Researcher: The target is a bacterial FHA domain-containing protein, with this sequence: MNNSKQSSRLIGWLISYDLDALGKAYEIRAGRTLITSGNGDGRRTITISSSDLSAPHLAMNASAKHTLQVQDIFSEAGSFITRNGSSEEQPLSGPAEIKHGDWLRIGTKARFQLCLIDGPAR

The starting design is a 65-residue minibinder: SLEEMLESLGKAFESNFEERVEKKRKKLEKELGGKDVEEELAEFKKKDKKLMKKWFKALKKMLRQ

The predicted pose of the binder on its target:
Amino acid sequence: MNNSKQSSRLIGWLISYDLDALGKAYEIRAGRTLITSGNGDGRRTITISSSDLSAPHLAMNASAKHTLQVQDIFSEAGSFITRNGSSEEQPLSGPAEIKHGDWLRIGTKARFQLCLIDGPAR
Amino acid sequence: SLEEMLESLGKAFESNFEERVEKKRKKLEKELGGKDVEEELAEFKKKDKKLMKKWFKALKKMLRQ
Repeated sequence: MNNSKQSSRLIGWLISYDLDALGKAYEIRAGRTLITSGNGDGRRTITISSSDLSAPHLAMNASAKHTLQVQDIFSEAGSFITRNGSSEEQPLSGPAEIKHGDWLRIGTKARFQLCLIDGPAR
Repeated sequence: SLEEMLESLGKAFESNFEERVEKKRKKLEKELGGKDVEEELAEFKKKDKKLMKKWFKALKKMLRQ
């Protein structure tokens, strides 16, 4: 873990087993981040090398109070949410808060589970 | 910065409009055989712009929180 490069609070991770069978974890830090298939040109981005994602695909706004809101950015394949404990997938048609344990599908293949660190205790 | 991100997203929105219009045009030509395609396409453009304006307003609000 390389904390010397970070200027914002770590609040959780998006974790997927669809990109690598052993799992891949993407840090979520407070601030604004774009999920994209394209180049991260120095802005806060999470690059997912899949032909099914748009560039950019999804916008995220994470707060230091450990909340995450997202909105699909007119992507070709869409973004979808399955709430923790539900079997029903719903399209993201506007801004939505994603909570701990919720599943987010970005494009046609990649599914991610959100893991949020429990509250900003300190 | 937020302003730079919003500008980039706005440009992406504008760029994708032409693509959505062409996809809708092709679908309408196939479904309607060319009849009244321009009228239906004009209505689609009007609704699409209104929806995307509403969508972008919501995006700006979400990103400013």

Where does it sit?

Modeller: Its two helices lie against target strands carrying R32, L34, A59 to N61 and Q69 to D72, and loops carrying I73, F74 and P95. On binder helix 1, M5, L9 and F13 meet target L34, I73 and F74, respectively. On helix 2, W55 rests against target Q71, D72 and F74, M62 spans the strands, and L63 touches target R32. Nothing here is measured: structures and outcomes alike are computed predictions.

Researcher: Taking that design as the baseline, what does K47E do?

Modeller: Predicted stability is essentially unchanged. Neither lysine nor glutamate at this helix 2 position makes lasting contact with the target, which probably explains why reversing the charge matters so little. The baseline stays.

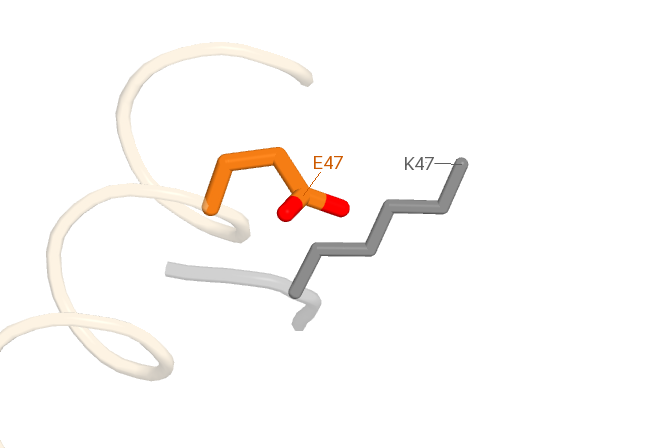
K47E is shown with the old side chain gray and the new one orange; target residues are blue in close-ups, though none is near enough to appear here. Each close-up shows one of several predicted models, with close polar atoms joined by dashes; only those that persist from model to model count as bonds in the text.

Researcher: What about L9V+L63W?

Modeller: The pair is predicted to stabilize the complex and becomes the baseline. On helix 1, V9 contacts target L34, where leucine contacted I73. Near the end of helix 2, W63 keeps leucine's contact with target R32, extends over L34, A59 and N61, and hydrogen-bonds to the M60 backbone. A broad ring with an NH donor plausibly suits these strands, but the two effects cannot be separated here.

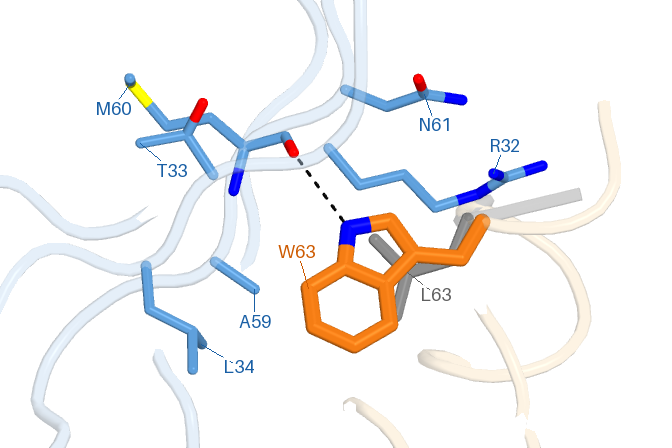
L63W is shown with target R32, L34, A59, M60 and N61.

Researcher: And M62Q?

Modeller: It is predicted to destabilize the complex severely, leaving no reliable binding arrangement. M62 lies across target A59 to N61 and Q69 to Q71. Glutamine is similar in length but ends in a polar amide, so I infer that this patch needs a nonpolar side chain. Methionine stays.

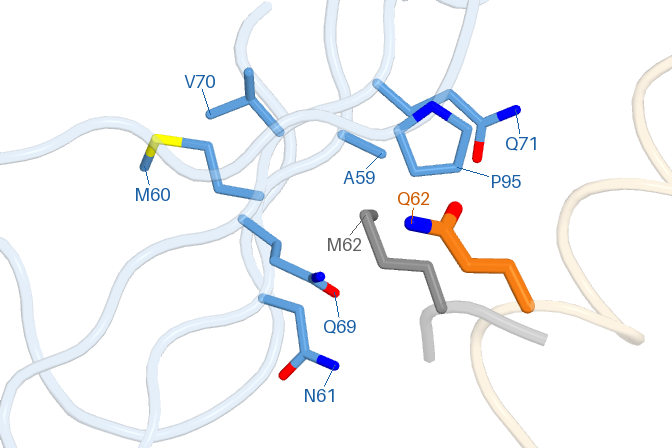
M62Q is shown with target A59 to N61, Q69 to Q71 and P95.

Researcher: How does F13V+L59R fare?

Modeller: This variant is predicted to destabilize the complex greatly and is dropped. It cannot be placed with confidence. In the baseline, binder F13 covers target I73 and F74, while binder L59 touches I73 and hydrogen-bonds through its backbone to Q71. Shrinking one side chain or bringing a charge against that hydrophobic patch could each be responsible.

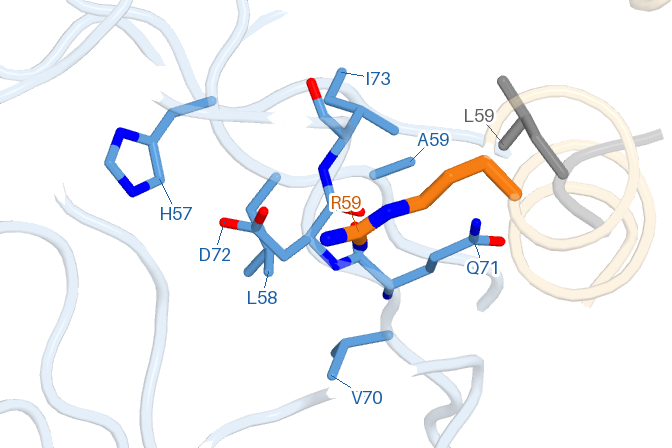
L59R, with the variant laid onto the earlier design's pose, is shown near target A59, Q71, D72 and I73.

Researcher: What happens with M5I+A12D?

Modeller: The pair is predicted to destabilize the complex sharply, so the baseline stands. Binder M5 lies against target R32, L34 and R44, and binder A12 against P56, but the variant has no dependable placement. Branched isoleucine may fit poorly, or aspartate may be costly to bury against proline; either is conjecture.

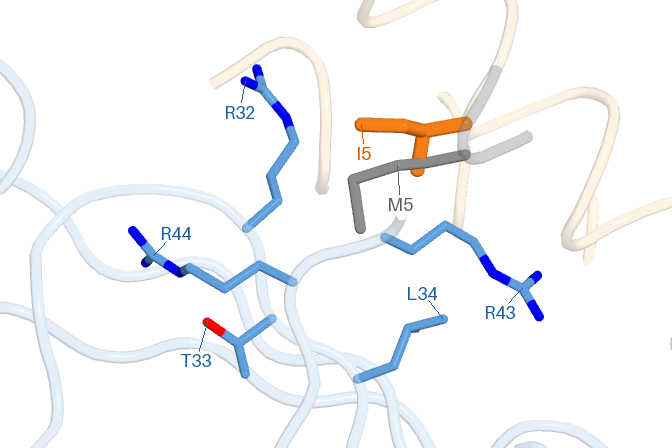
M5I is shown with target R32, T33, L34, R43 and R44.

Researcher: What does W55R do?

Modeller: It has no clear effect on predicted stability and is not kept. Arginine gives up tryptophan's packing on target I73, F74 and S93, retains the backbone hydrogen bond to Q71, and forms a salt bridge with D72. The charge pairing may roughly offset the lost packing.

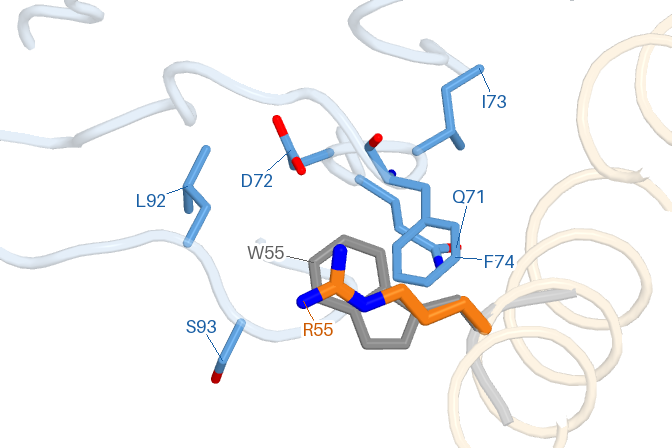
W55R is shown with target Q71, D72, I73, F74 and S93.

Researcher: And M62L?

Modeller: The complex is predicted to be about as stable as before, so methionine remains. Leucine still reaches target A59, N61 and Q69 and keeps the backbone hydrogen bond to N61, though it loses M60, V70 and Q71. Its tolerance, where glutamine fails, supports a need for nonpolar bulk.

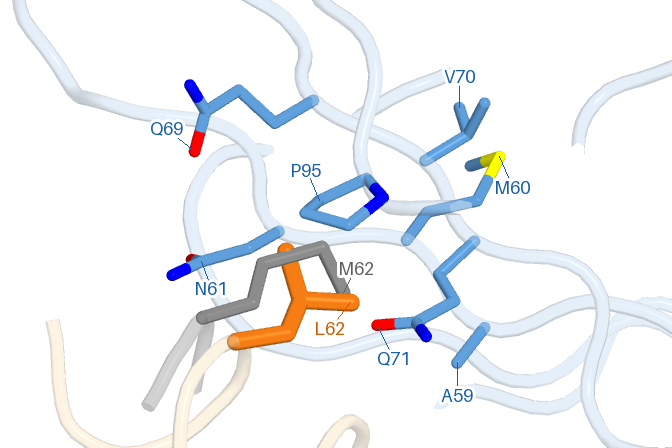
M62L is shown with target A59 to N61 and Q69 to Q71.

Researcher: What about F13M+Q65K?

Modeller: Predicted stability holds level, and neither is adopted. M13 only grazes target F74, whereas phenylalanine rested on both I73 and F74. At the binder's C-terminus, lysine, like glutamine, merely brushes target N61 and Q69, and it also comes near R32. The ring at position 13 appears dispensable in this combination.

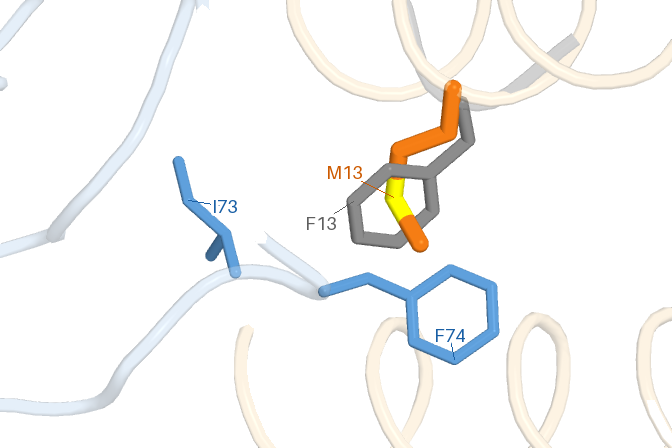
F13M is shown with target I73 and F74.

Researcher: How does W55Q fare?

Modeller: It is predicted to stabilize the complex, making it the new baseline. Glutamine loses the packing on target I73, F74 and S93 but adds a side-chain hydrogen bond to Q71 alongside the backbone one. Amides pair readily, which may explain the gain. Together with the arginine result, this suggests that tryptophan's bulk is unnecessary here.

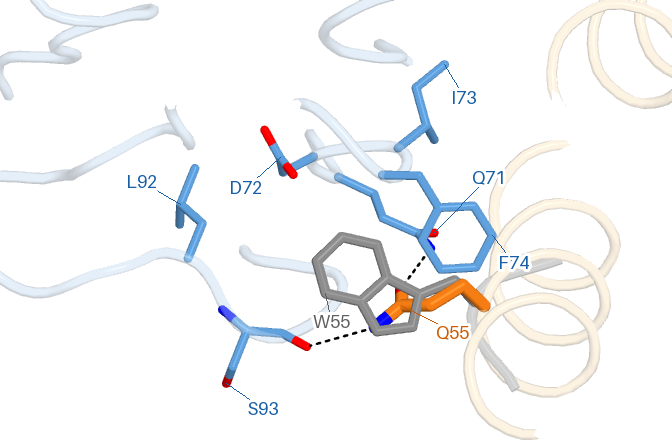
W55Q is shown with target Q71, D72, I73, F74 and S93.

Researcher: What happens with M5D+Q55F?

Modeller: Together they are predicted to stabilize the complex, and both are carried forward. Binder D5 trades methionine's packing around target R32 and L34 for a salt bridge with R32, a sensible match for this arginine-rich edge. F55 exchanges the hydrogen bonds to target Q71 for packing on D72, I73 and F74. Binder N16 also gains a hydrogen bond to the backbone of target A55. Neither substitution can take the credit alone.

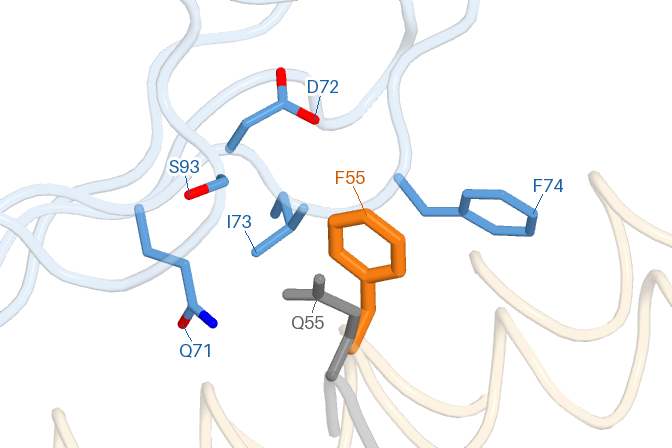
Q55F is shown with target Q71, D72, I73, F74 and S93.

Researcher: And K23N?

Modeller: The prediction hardly moves, so lysine stays. In this baseline, K23 on helix 1 only skims target E76, and asparagine makes no persistent contact. That peripheral charge pairing seems to contribute little.

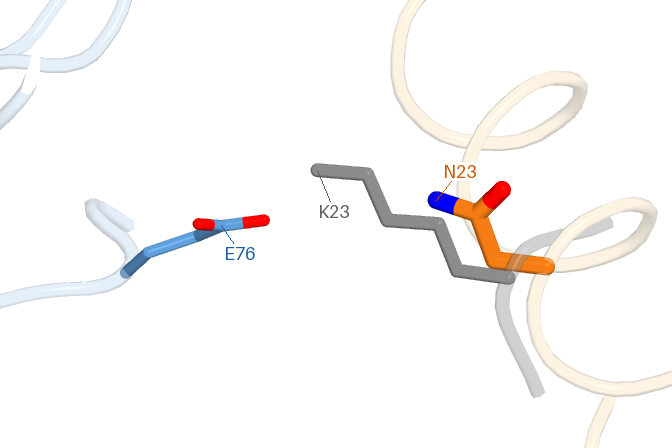
K23N is shown with target E76.

Researcher: What does S1Q+M62I do?

Modeller: It is predicted to destabilize the complex substantially and is set aside. At the binder's N-terminus, Q1 loses serine's backbone hydrogen bond to target R32. I62 retains target A59, V70 and Q71 but no longer packs against M60, N61, Q69 or P95. Since leucine is tolerated, isoleucine's branching next to the backbone may be the problem, though S1Q could contribute.

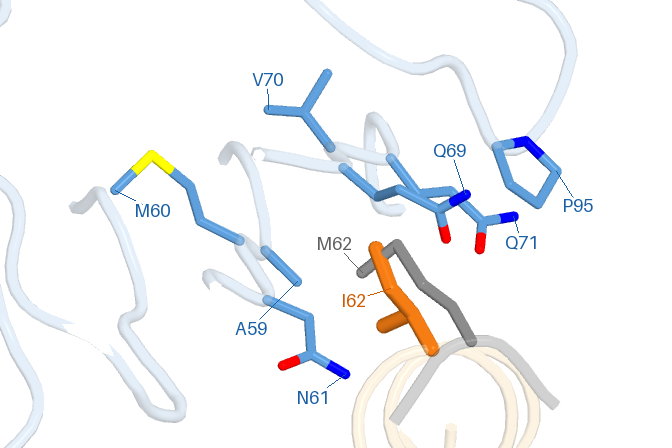
M62I is shown with target A59 to N61, Q69 to Q71 and P95.

Researcher: What about N16W+M62T?

Modeller: This pair is predicted to destabilize the complex heavily and is not kept. The binder shifts on the target. W16 replaces asparagine's hydrogen bond to target A55 with one to the N39 backbone and spreads over L34, T36 and P56, among others. Small, polar T62 hydrogen-bonds to target Q71 but packs only against A59, and binder contacts with I73 and F74 are lost elsewhere. Either substitution could drive the shift, and the new contacts evidently do not compensate.

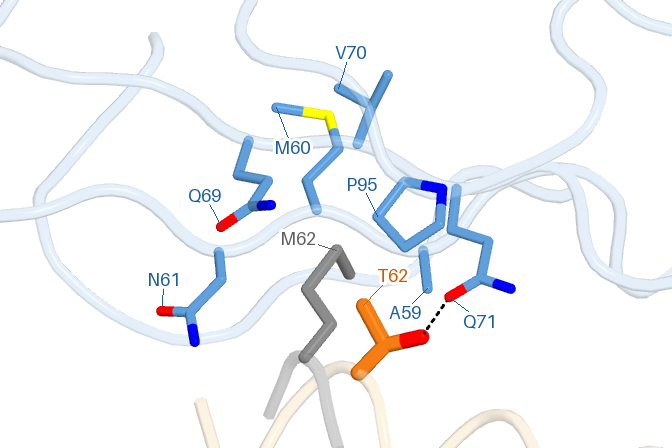
M62T is shown with target A59 to N61, Q69 to Q71 and P95.

Researcher: How does A58S+W63L fare?

Modeller: The variant is predicted to destabilize the complex by a wide margin, so the baseline holds. Binder S58 sits against target P95, which alanine only grazes. L63 touches target R32 and makes backbone hydrogen bonds to R32 and N61, but loses the ring's coverage of L34, A59 and N61 and its bond to M60. That fits an important role for tryptophan, although serine, a poorer helix former than alanine, may share the blame.

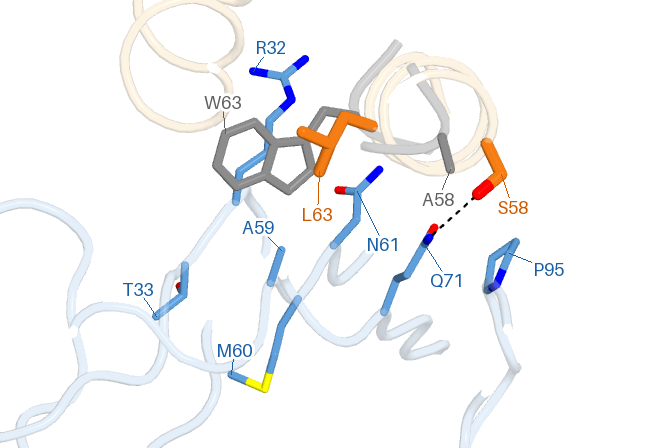
W63L and A58S are shown with target R32, A59, M60, N61, Q71 and P95.

Researcher: What happens with F13M alone?

Modeller: It is predicted to stabilize the complex and enters the baseline. Methionine contacts target I73 just as phenylalanine does, so its own contacts do not explain the gain. Nearby, binder V9 picks up target I73 and binder A12 regains P56, while F55 trades I73 for S93. A flexible side chain may let helix 1 settle better. The earlier neutral result includes Q65K and has different residues at positions 5 and 55, so context seems to matter.

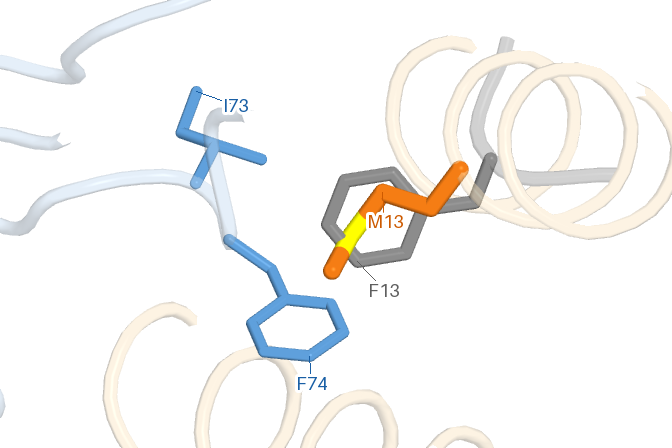
F13M is shown with target I73 and F74.

Researcher: And S8P?

Modeller: It is predicted to destabilize the complex, so serine stays. Serine only brushes target R43, and proline has no lasting contact. So small a loss suggests another cause: proline lacks the backbone NH that a helix needs and may distort helix 1.

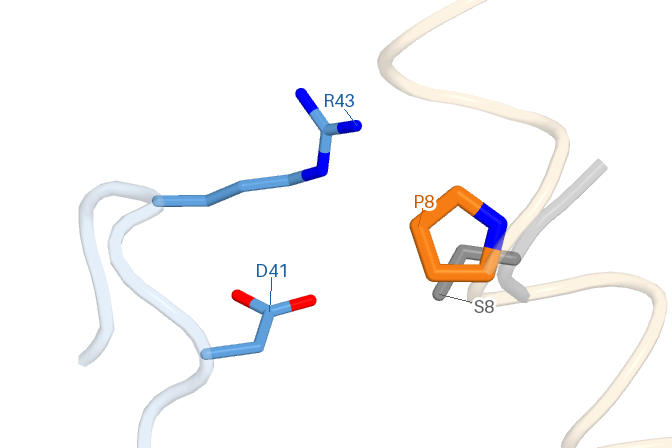
S8P is shown with target D41 and R43.

Researcher: What about S8A+L51T?

Modeller: Predicted stability is much the same, and neither is retained. Helix-friendly A8 sits against target R43, while T51 on helix 2 touches target F74 as leucine does. This fits the idea that the trouble at position 8 is specific to proline.

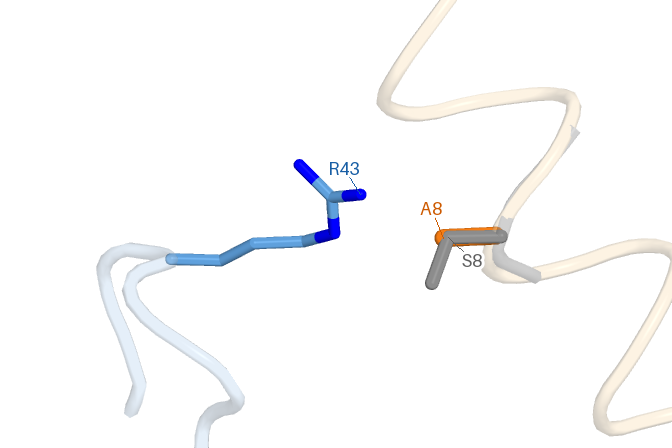
S8A is shown with target R43.

Researcher: What does L51E do?

Modeller: It makes no appreciable difference to predicted stability, so leucine remains. Glutamate still lies against target F74, perhaps through its methylene groups with the charge facing solvent. This position seems undemanding.

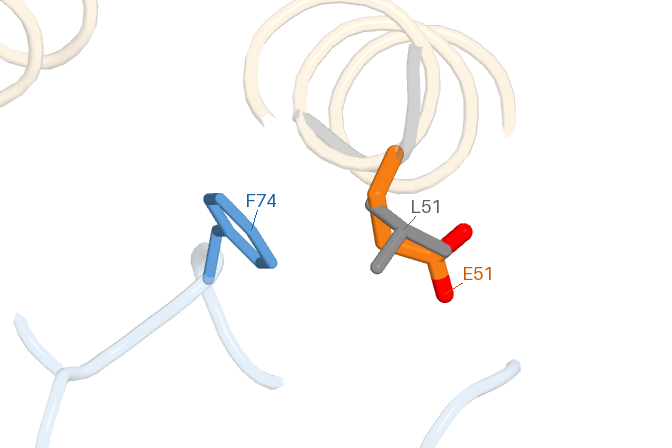
L51E is shown with target F74.

Researcher: Which design comes out best overall?

Modeller: The one carrying M5D+L9V+F13M+W55F+L63W relative to the start. It is predicted to form a far more stable complex, with a confidently modelled interface. Its sequence is: SLEEDLESVGKAMESNFEERVEKKRKKLEKELGGKDVEEELAEFKKKDKKLMKKFFKALKKMWRQ

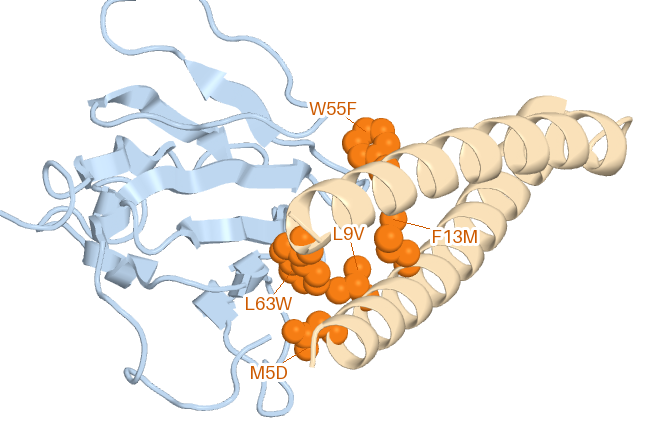
The whole final complex is shown with the target pale blue, the binder pale orange and the side chains that differ from the start as orange spheres.

Researcher: What does this target want from a binder?

Modeller: The predictions favor nonpolar coverage of its strands from the end of helix 2. That means methionine at binder position 62, with leucine tolerated, and tryptophan at 63, spanning target R32, L34, A59 and N61. They also favor hydrophobic contact with target I73 from V9 and a flexible M13, and an aspartate at 5 facing target R32 and R43. The support for positions 5, 9 and 63 comes from paired substitutions.

Position 55 accepts different chemistries: glutamine bonding to target Q71 or, in company with D5, phenylalanine against D72 and F74. Binder positions 23, 47 and 51 appear forgiving.

The predictions argue against glutamine at 62 and proline at 8. Less certainly, because each comes with a second substitution, they disfavor isoleucine or threonine at 62, leucine at 63, valine at 13, and charges at binder positions 12 or 59, which face target P56 and I73.